Interviewer: The target is an antitoxin VbhA domain-containing protein from Sphingomonadaceae: MTLLQEIERHLKRSGTAPSVFGRHAMNDPSFVRDLRNGREPGELTIARVREHIRAATPRATDAR

The starting nanobody, numbered sequentially, is: EVQLLESGGGEVQPGGSLRLSCAASGFTISSAWMSWYRQAPGKQREWVSTIDTGGIRLYAESVKGRFTISRDNAKNTLYLQMSSLRAEDTAVYYCAKPASDGLPTLDDISELYWGQGTLVTVKP

A model of the two together, with the target as the first chain:
């Protein structure tokens, strides 16, 4: 699953606006928009965003 | 003025271990996301590991379970403990600090302060 697919699933489940997610995860409200437009994230960015999603997800299973 | 000075590189046999150090000055190391990058001959510089201000440690998949990033705040020094070294780990290793915390331009390495690098050679 691509990073963008993981983010989209998280946004849908959490109800979070894309710009709010981008601001909280990367201090960049355009982050999700840039990914949707084909920006390729580096490995550090991927690792950071995955950790942010994990930390923002309750320990109970998040159905994907 | 930010300065980063890497040391600890050298030649090592496959399966061996090295500990890299990065002495920092001009800022408090615990207040910044600190990273290690490496560059093998003929390849692009690649991310290795990061420790954030809260102590969360992130690793590239190629080094997970073999490398450990840490810092000593009293010495203002960043470390990379490398073990189970392989020929593919041969590279110049760089300590890096972003110009500002958590920037989305981490993919643009021109936004980083760098040290001079320290060479790690894993012999065949």
């Amino acid at each position: 699953m691509t990073l963008l697919q993981e983010i989209e699933r998280h946004l849908k489940r959490s109800g979070t606006a894309p710009s709010v997610f981008g601001r909280h995860a990367m201090n960049d409200p355009s982050f999700v928009r840039d990914l949707r437009n084909g920006r390729e994230p580096g490995e550090l960015t991927i690792a950071r965003v995955r950790e942010h999603i994990r930390a923002a997800t309750p320990r109970a299973t998040d159905a994907r | 003025e930010v300065q980063l000075l890497e040391s600890g590189g050298g030649e090592v046999q496959p399966g061996g271990s090295l500990r890299l150090s990065c002495a920092a000055s001009g800022f408090t190391i615990s207040s910044a996301w600190m990273s290690w990058y490496r560059q093998a001959p003929g390849k692009q510089r690649e991310w290795v590991s990061t420790i954030d201000t809260g102590g969360i440690r992130l690793y590239a998949e190629s080094v997970k379970g073999r490398f450990t990033i840490s810092r000593d705040n009293a010495k203002n020094t960043l470390y990379l403990q490398m073990s189970s070294l392989r020929a593919e780990d041969t590279a110049v290793y760089y300590c890096a600090k972003p110009a500002s915390d958590g920037l989305p331009t981490l993919d643009d390495i021109s936004e980083l302060y760098w040290g001079q690098g320290t060479l790690v050679t894993v012999k065949p």

Designer: All structures and binding effects here are computed rather than measured.

Interviewer: The binder's D101, in CDR3, has no steady target contact. How does D101→L fare against the starting design?

Designer: About equally, by prediction, so the start remains the running best. Leucine finds no lasting partner either.

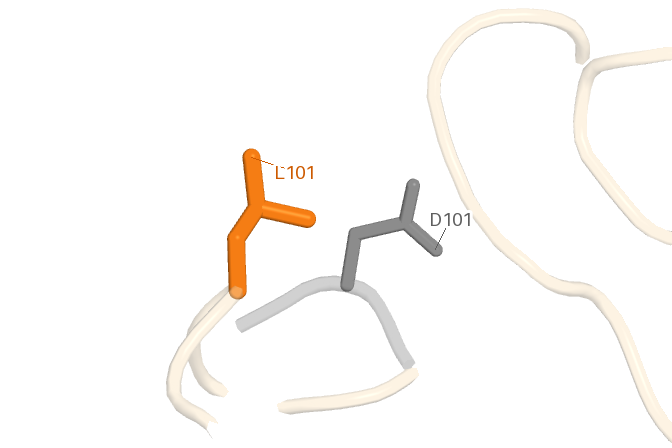
D101→L, old side chain gray and new orange, with no target residue (otherwise blue) near enough to draw. In every panel, a dashed line is a polar contact in that particular model; the description keeps to bonds found in a majority of the models.

Interviewer: L58 in CDR2 rests against the target's A47 and R48, while D107 in CDR3 hydrogen-bonds to the target's T45 and G42 backbone. Would L58→D with D107→T be expected to raise or lower binding?

Designer: Lower it, most likely. No reliable bound arrangement emerges, and either mutation could be responsible.

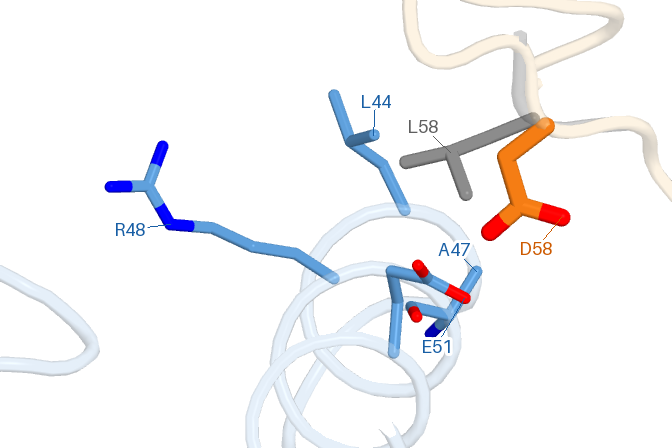
L58→D, overlaid on the earlier pose, with target L44, A47, R48 and E51.

Interviewer: T50 in CDR2 grazes the target's L44. Does T50→N, together with L58→S, hurt binding?

Designer: Yes, it is predicted to. The variant cannot be placed with confidence. Serine may give up leucine's nonpolar contact, but the two effects are inseparable here.

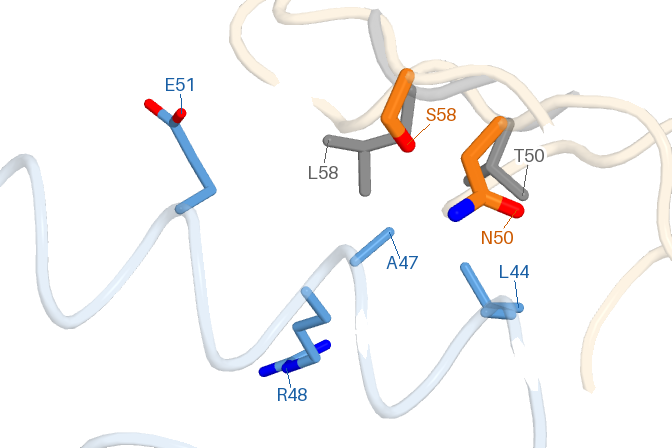
T50→N and L58→S, overlaid on the earlier pose, with target L44, A47, R48 and E51.

Interviewer: In what direction, if any, would T50→D alone, beside the target's L44, move binding?

Designer: Downward, by prediction, with no dependable pose. A charge is probably costly to bury next to leucine.

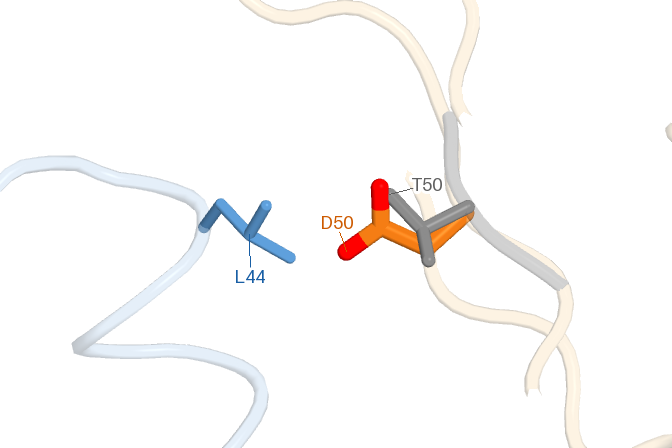
T50→D, overlaid on the earlier pose, with target L44.

Interviewer: D52 in CDR2 has no consistent target partner. How does D52→Q compare with the running best?

Designer: Predicted binding is about equal, so it is not kept. Glutamine makes no steady contact in this variant either.

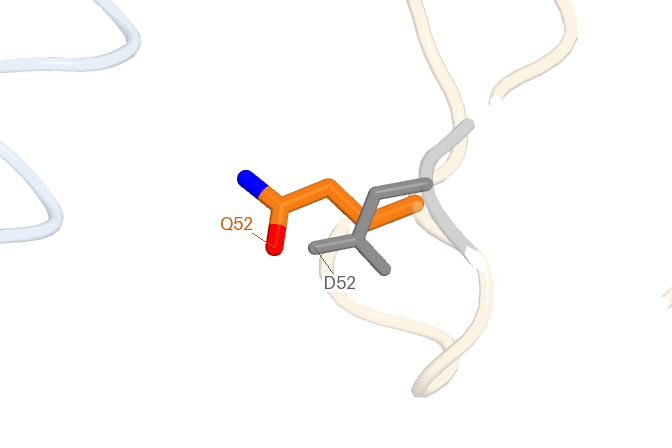
D52→Q, with no target residue near enough to draw.

Interviewer: L103 in CDR3 brushes the target's M26, and L58 lies on the target's A47 and R48. Would L58→Q with L103→T raise or lower binding?

Designer: Lower it, the prediction says, and the pose is uncertain. Both mutations replace leucine with something polar, so lost hydrophobic contact at either site is plausible.

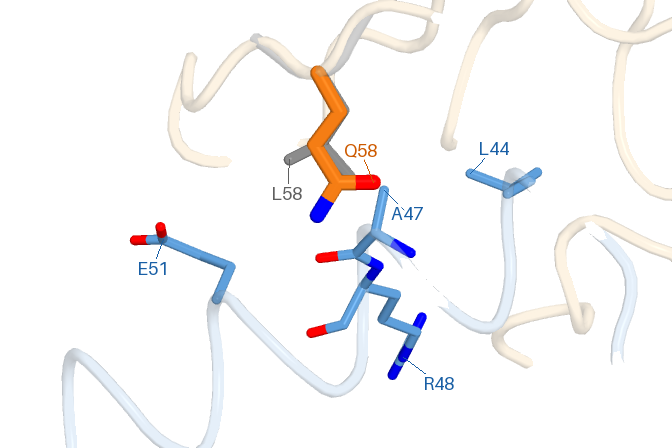
L58→Q, overlaid on the earlier pose, with target L44, A47, R48 and E51.

Interviewer: Neither P104 nor T105 in CDR3 steadily touches the target. Does P104→G with T105→R hurt binding?

Designer: No, it is predicted to help, and both join the running best. G104 just reaches the target's M26, while R105 has no stable partner. Those contacts explain little. Replacing rigid proline may let the loop settle, but neither mutation can take the credit alone.

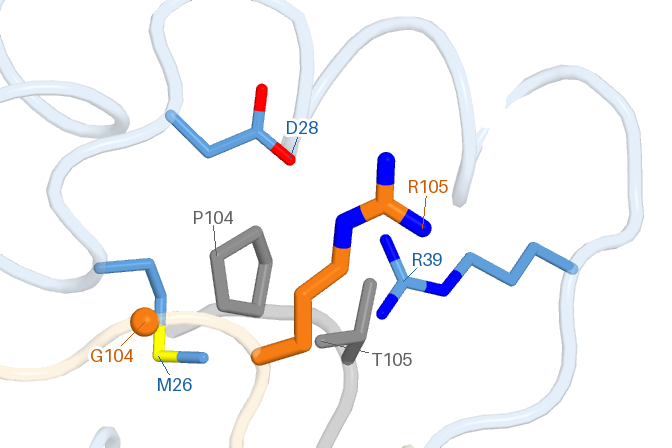
P104→G and T105→R, with target M26, D28 and R39.

Interviewer: L106 in CDR3 now nestles against the target's M26, L44 and R48, and D107 bonds to the target's G42 and T45. Which way, if any, would L106→Y with D107→Y move binding?

Designer: Downward, as modelled. The pose shifts: Y106 meets the target's R39, Y107 meets its M26, and the binder's L103 leaves target N27. The two rings may be too bulky for the earlier fit.

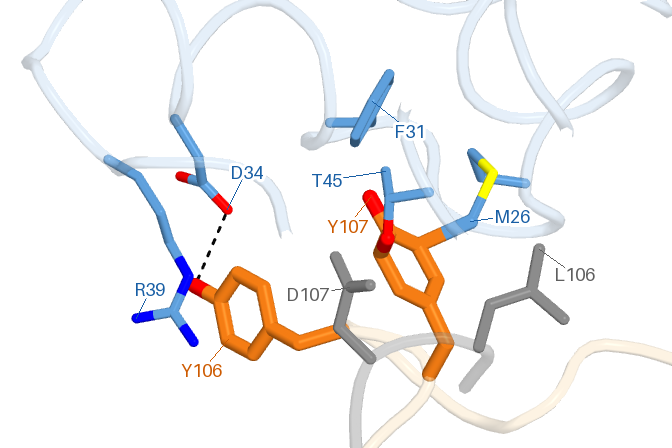
L106→Y and D107→Y, old binder overlaid on the new pose, with target M26, F31, D34, R39 and T45.

Interviewer: S100 and I109 in CDR3 lack steady target contacts. How does S100→W with I109→S fare?

Designer: Worse, by prediction. Neither new residue engages, and the binder's L106 loses the target's M26 and R48, suggesting an indirect effect on loop shape.

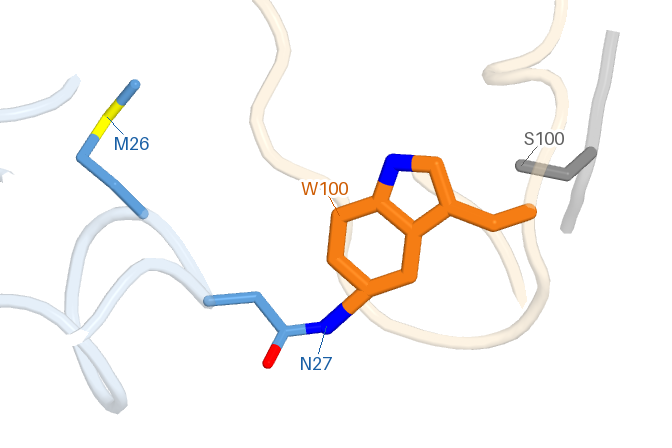
S100→W, with target M26 and N27.

Interviewer: The binder's T50 now sits against the target's L44. Would T50→L be expected to raise or lower binding?

Designer: Lower it, most likely. Leucine keeps that contact, but the binder's L106 loses target R48. Since aspartate also fares worse, the site may favor threonine's compact shape over either charge or added bulk.

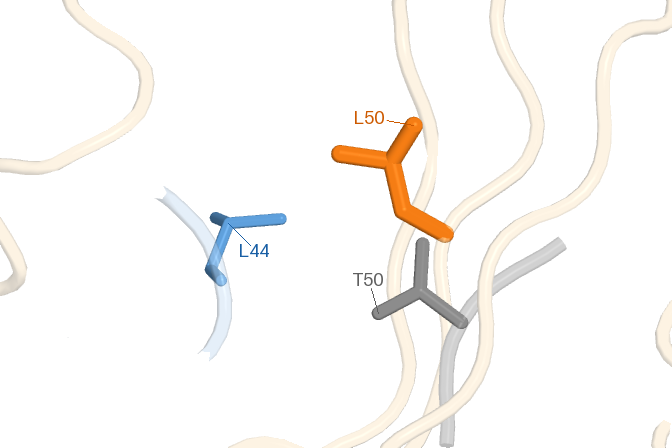
T50→L, with target L44.

Interviewer: The binder's L103 leans on the target's M26 and N27. Does L103→I hurt binding?

Designer: Yes, predicted binding falls. Isoleucine retains only M26, which the binder's L106 no longer touches. Branching closer to the backbone may disturb the loop's fit.

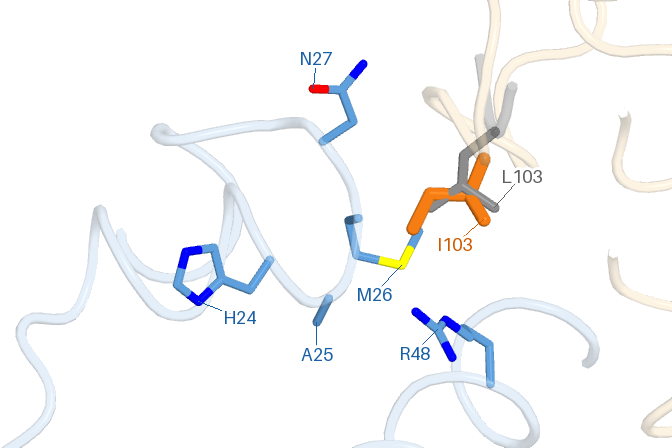
L103→I, with target H24, A25, M26, N27 and R48.

Interviewer: The binder's L58 lies across the target's helical A47, R48 and E51. In what direction, if any, would L58→W move binding?

Designer: Sharply downward in the prediction, leaving no trustworthy pose. Tryptophan is probably too large. Together with the paired polar replacements, this suggests a need for a medium-sized nonpolar side chain.

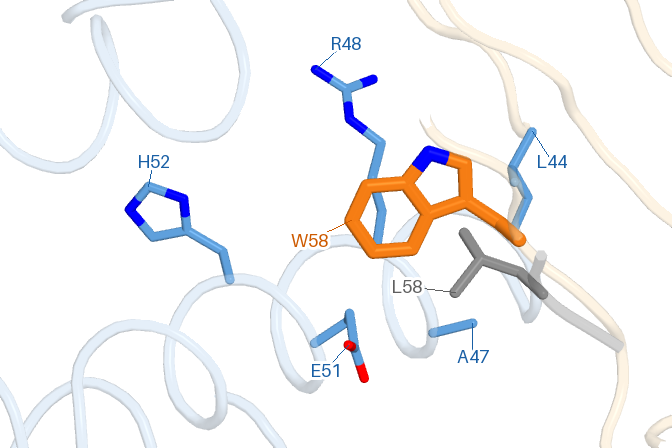
L58→W, with target L44, A47, R48, E51 and H52.

Interviewer: G102 in CDR3 makes no lasting target contact. How does G102→N fare?

Designer: Better, by prediction, and it joins the running best. Asparagine rests against the target's D28. The binder's D101 gains a backbone hydrogen bond to target N27, and the backbones of its L103 and G104 bond to that of target M26. These gains seem to outweigh the packing that L103 loses with target N27, and L106 with target M26 and R48. Replacing flexible glycine may steady the loop.

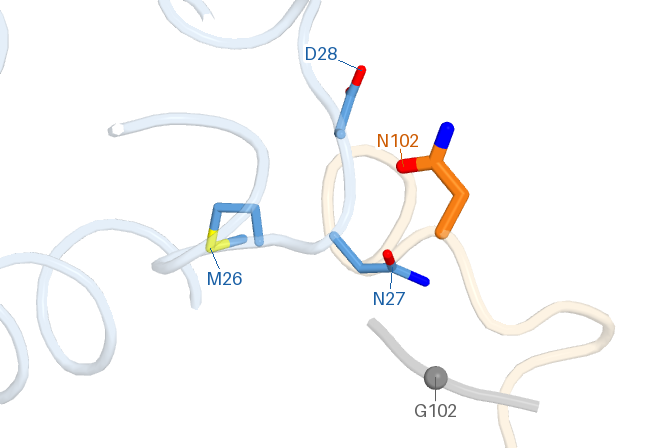
G102→N, old binder overlaid on the new pose, with target M26, N27 and D28.

Interviewer: The binder's L103 now holds target M26 through both packing and a backbone bond. Would L103→D raise or lower binding?

Designer: It is expected to lower it greatly. Aspartate forms a salt bridge with target R48, and the binder's D107 gains a bond to target T45's backbone. However, D101 and N102 lose the target's N27 and D28. The new charge pair probably draws the loop away from better contacts.

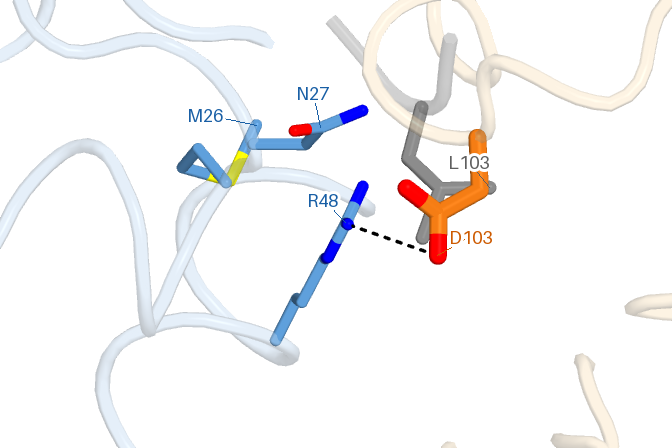
L103→D, old binder overlaid on the new pose, with target M26, N27 and R48.

Interviewer: The binder's D101 has that backbone bond to target N27. Does D101→E hurt binding?

Designer: No, predicted binding is essentially unchanged, and aspartate stays. Glutamate keeps the bond, which presumably depends little on the side chain.

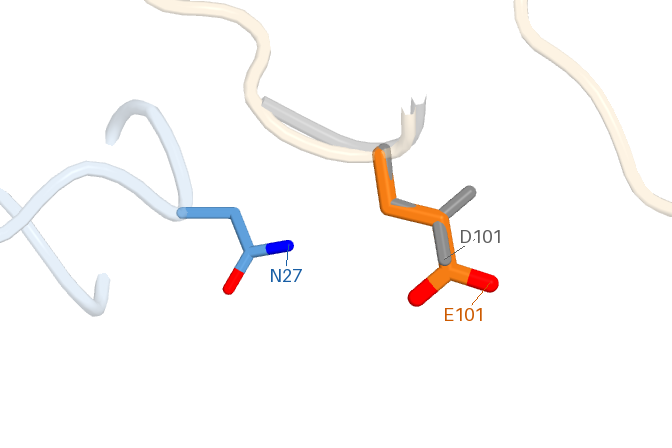
D101→E, with target N27.

Interviewer: The binder's D107 touches target G42 and hydrogen-bonds to its backbone and to T45. Which way, if any, would D107→A move binding?

Designer: Steeply downward, as computed. Alanine holds no steady contact, and a new salt bridge between the binder's D52 and target R48 does not compensate. Aspartate likely acts as an anchor near the start of the target's helix, accepting hydrogen bonds that a methyl group cannot.

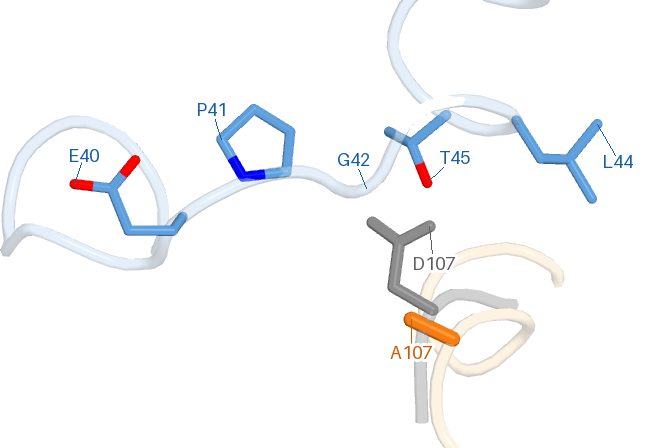
D107→A, with target E40, P41, G42, L44 and T45.

Interviewer: In the running best, D52 now skims the target's R48. How does D52→Q fare here?

Designer: Better, by prediction, and it is kept. Glutamine hydrogen-bonds to R48, perhaps thanks to its longer reach. The same mutation is neutral in the starting design, so the CDR3 changes may have brought this partner within range.

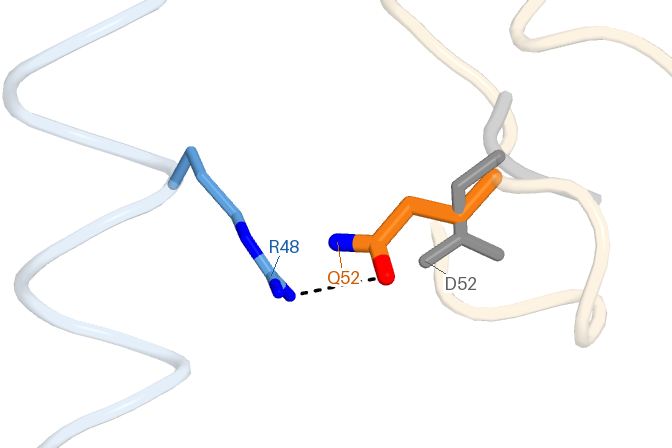
D52→Q, with target R48.

Interviewer: Which design is best overall?

Designer: The one carrying D52→Q, G102→N, P104→G and T105→R: EVQLLESGGGEVQPGGSLRLSCAASGFTISSAWMSWYRQAPGKQREWVSTIQTGGIRLYAESVKGRFTISRDNAKNTLYLQMSSLRAEDTAVYYCAKPASDNLGRLDDISELYWGQGTLVTVKP

It is predicted to bind far better than the start, with moderate confidence in the modelled interface.

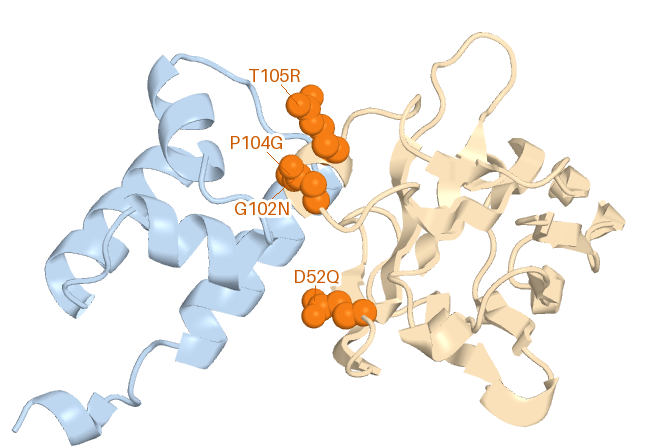
The final complex, target pale blue and binder pale orange, with side chains changed from the start as orange spheres.

Interviewer: What does this target want from a binder?

Designer: The predictions favor a largely nonpolar surface against the target's helix from E43 to E51, supplied by the binder's W33, W47, I56 and L58, with compact T50 beside target L44. Hydrogen bonds surround it: the binder's D107 to target G42 and T45, Q52 to target R48, and a backbone bond from E61 to target E43.

They also favor a CDR3 whose backbone bonds to the target's M26 and N27, with asparagine at binder position 102, leucine at 103, and G104, which is only tested alongside R105. Position 101 appears tolerant.

They disfavor removing aspartate from binder position 107, putting aspartate or leucine at 50, isoleucine or aspartate at 103, and tryptophan or, less certainly, polar residues at 58. A salt bridge to target R48 does not appear worth the loss of the CDR3 contacts.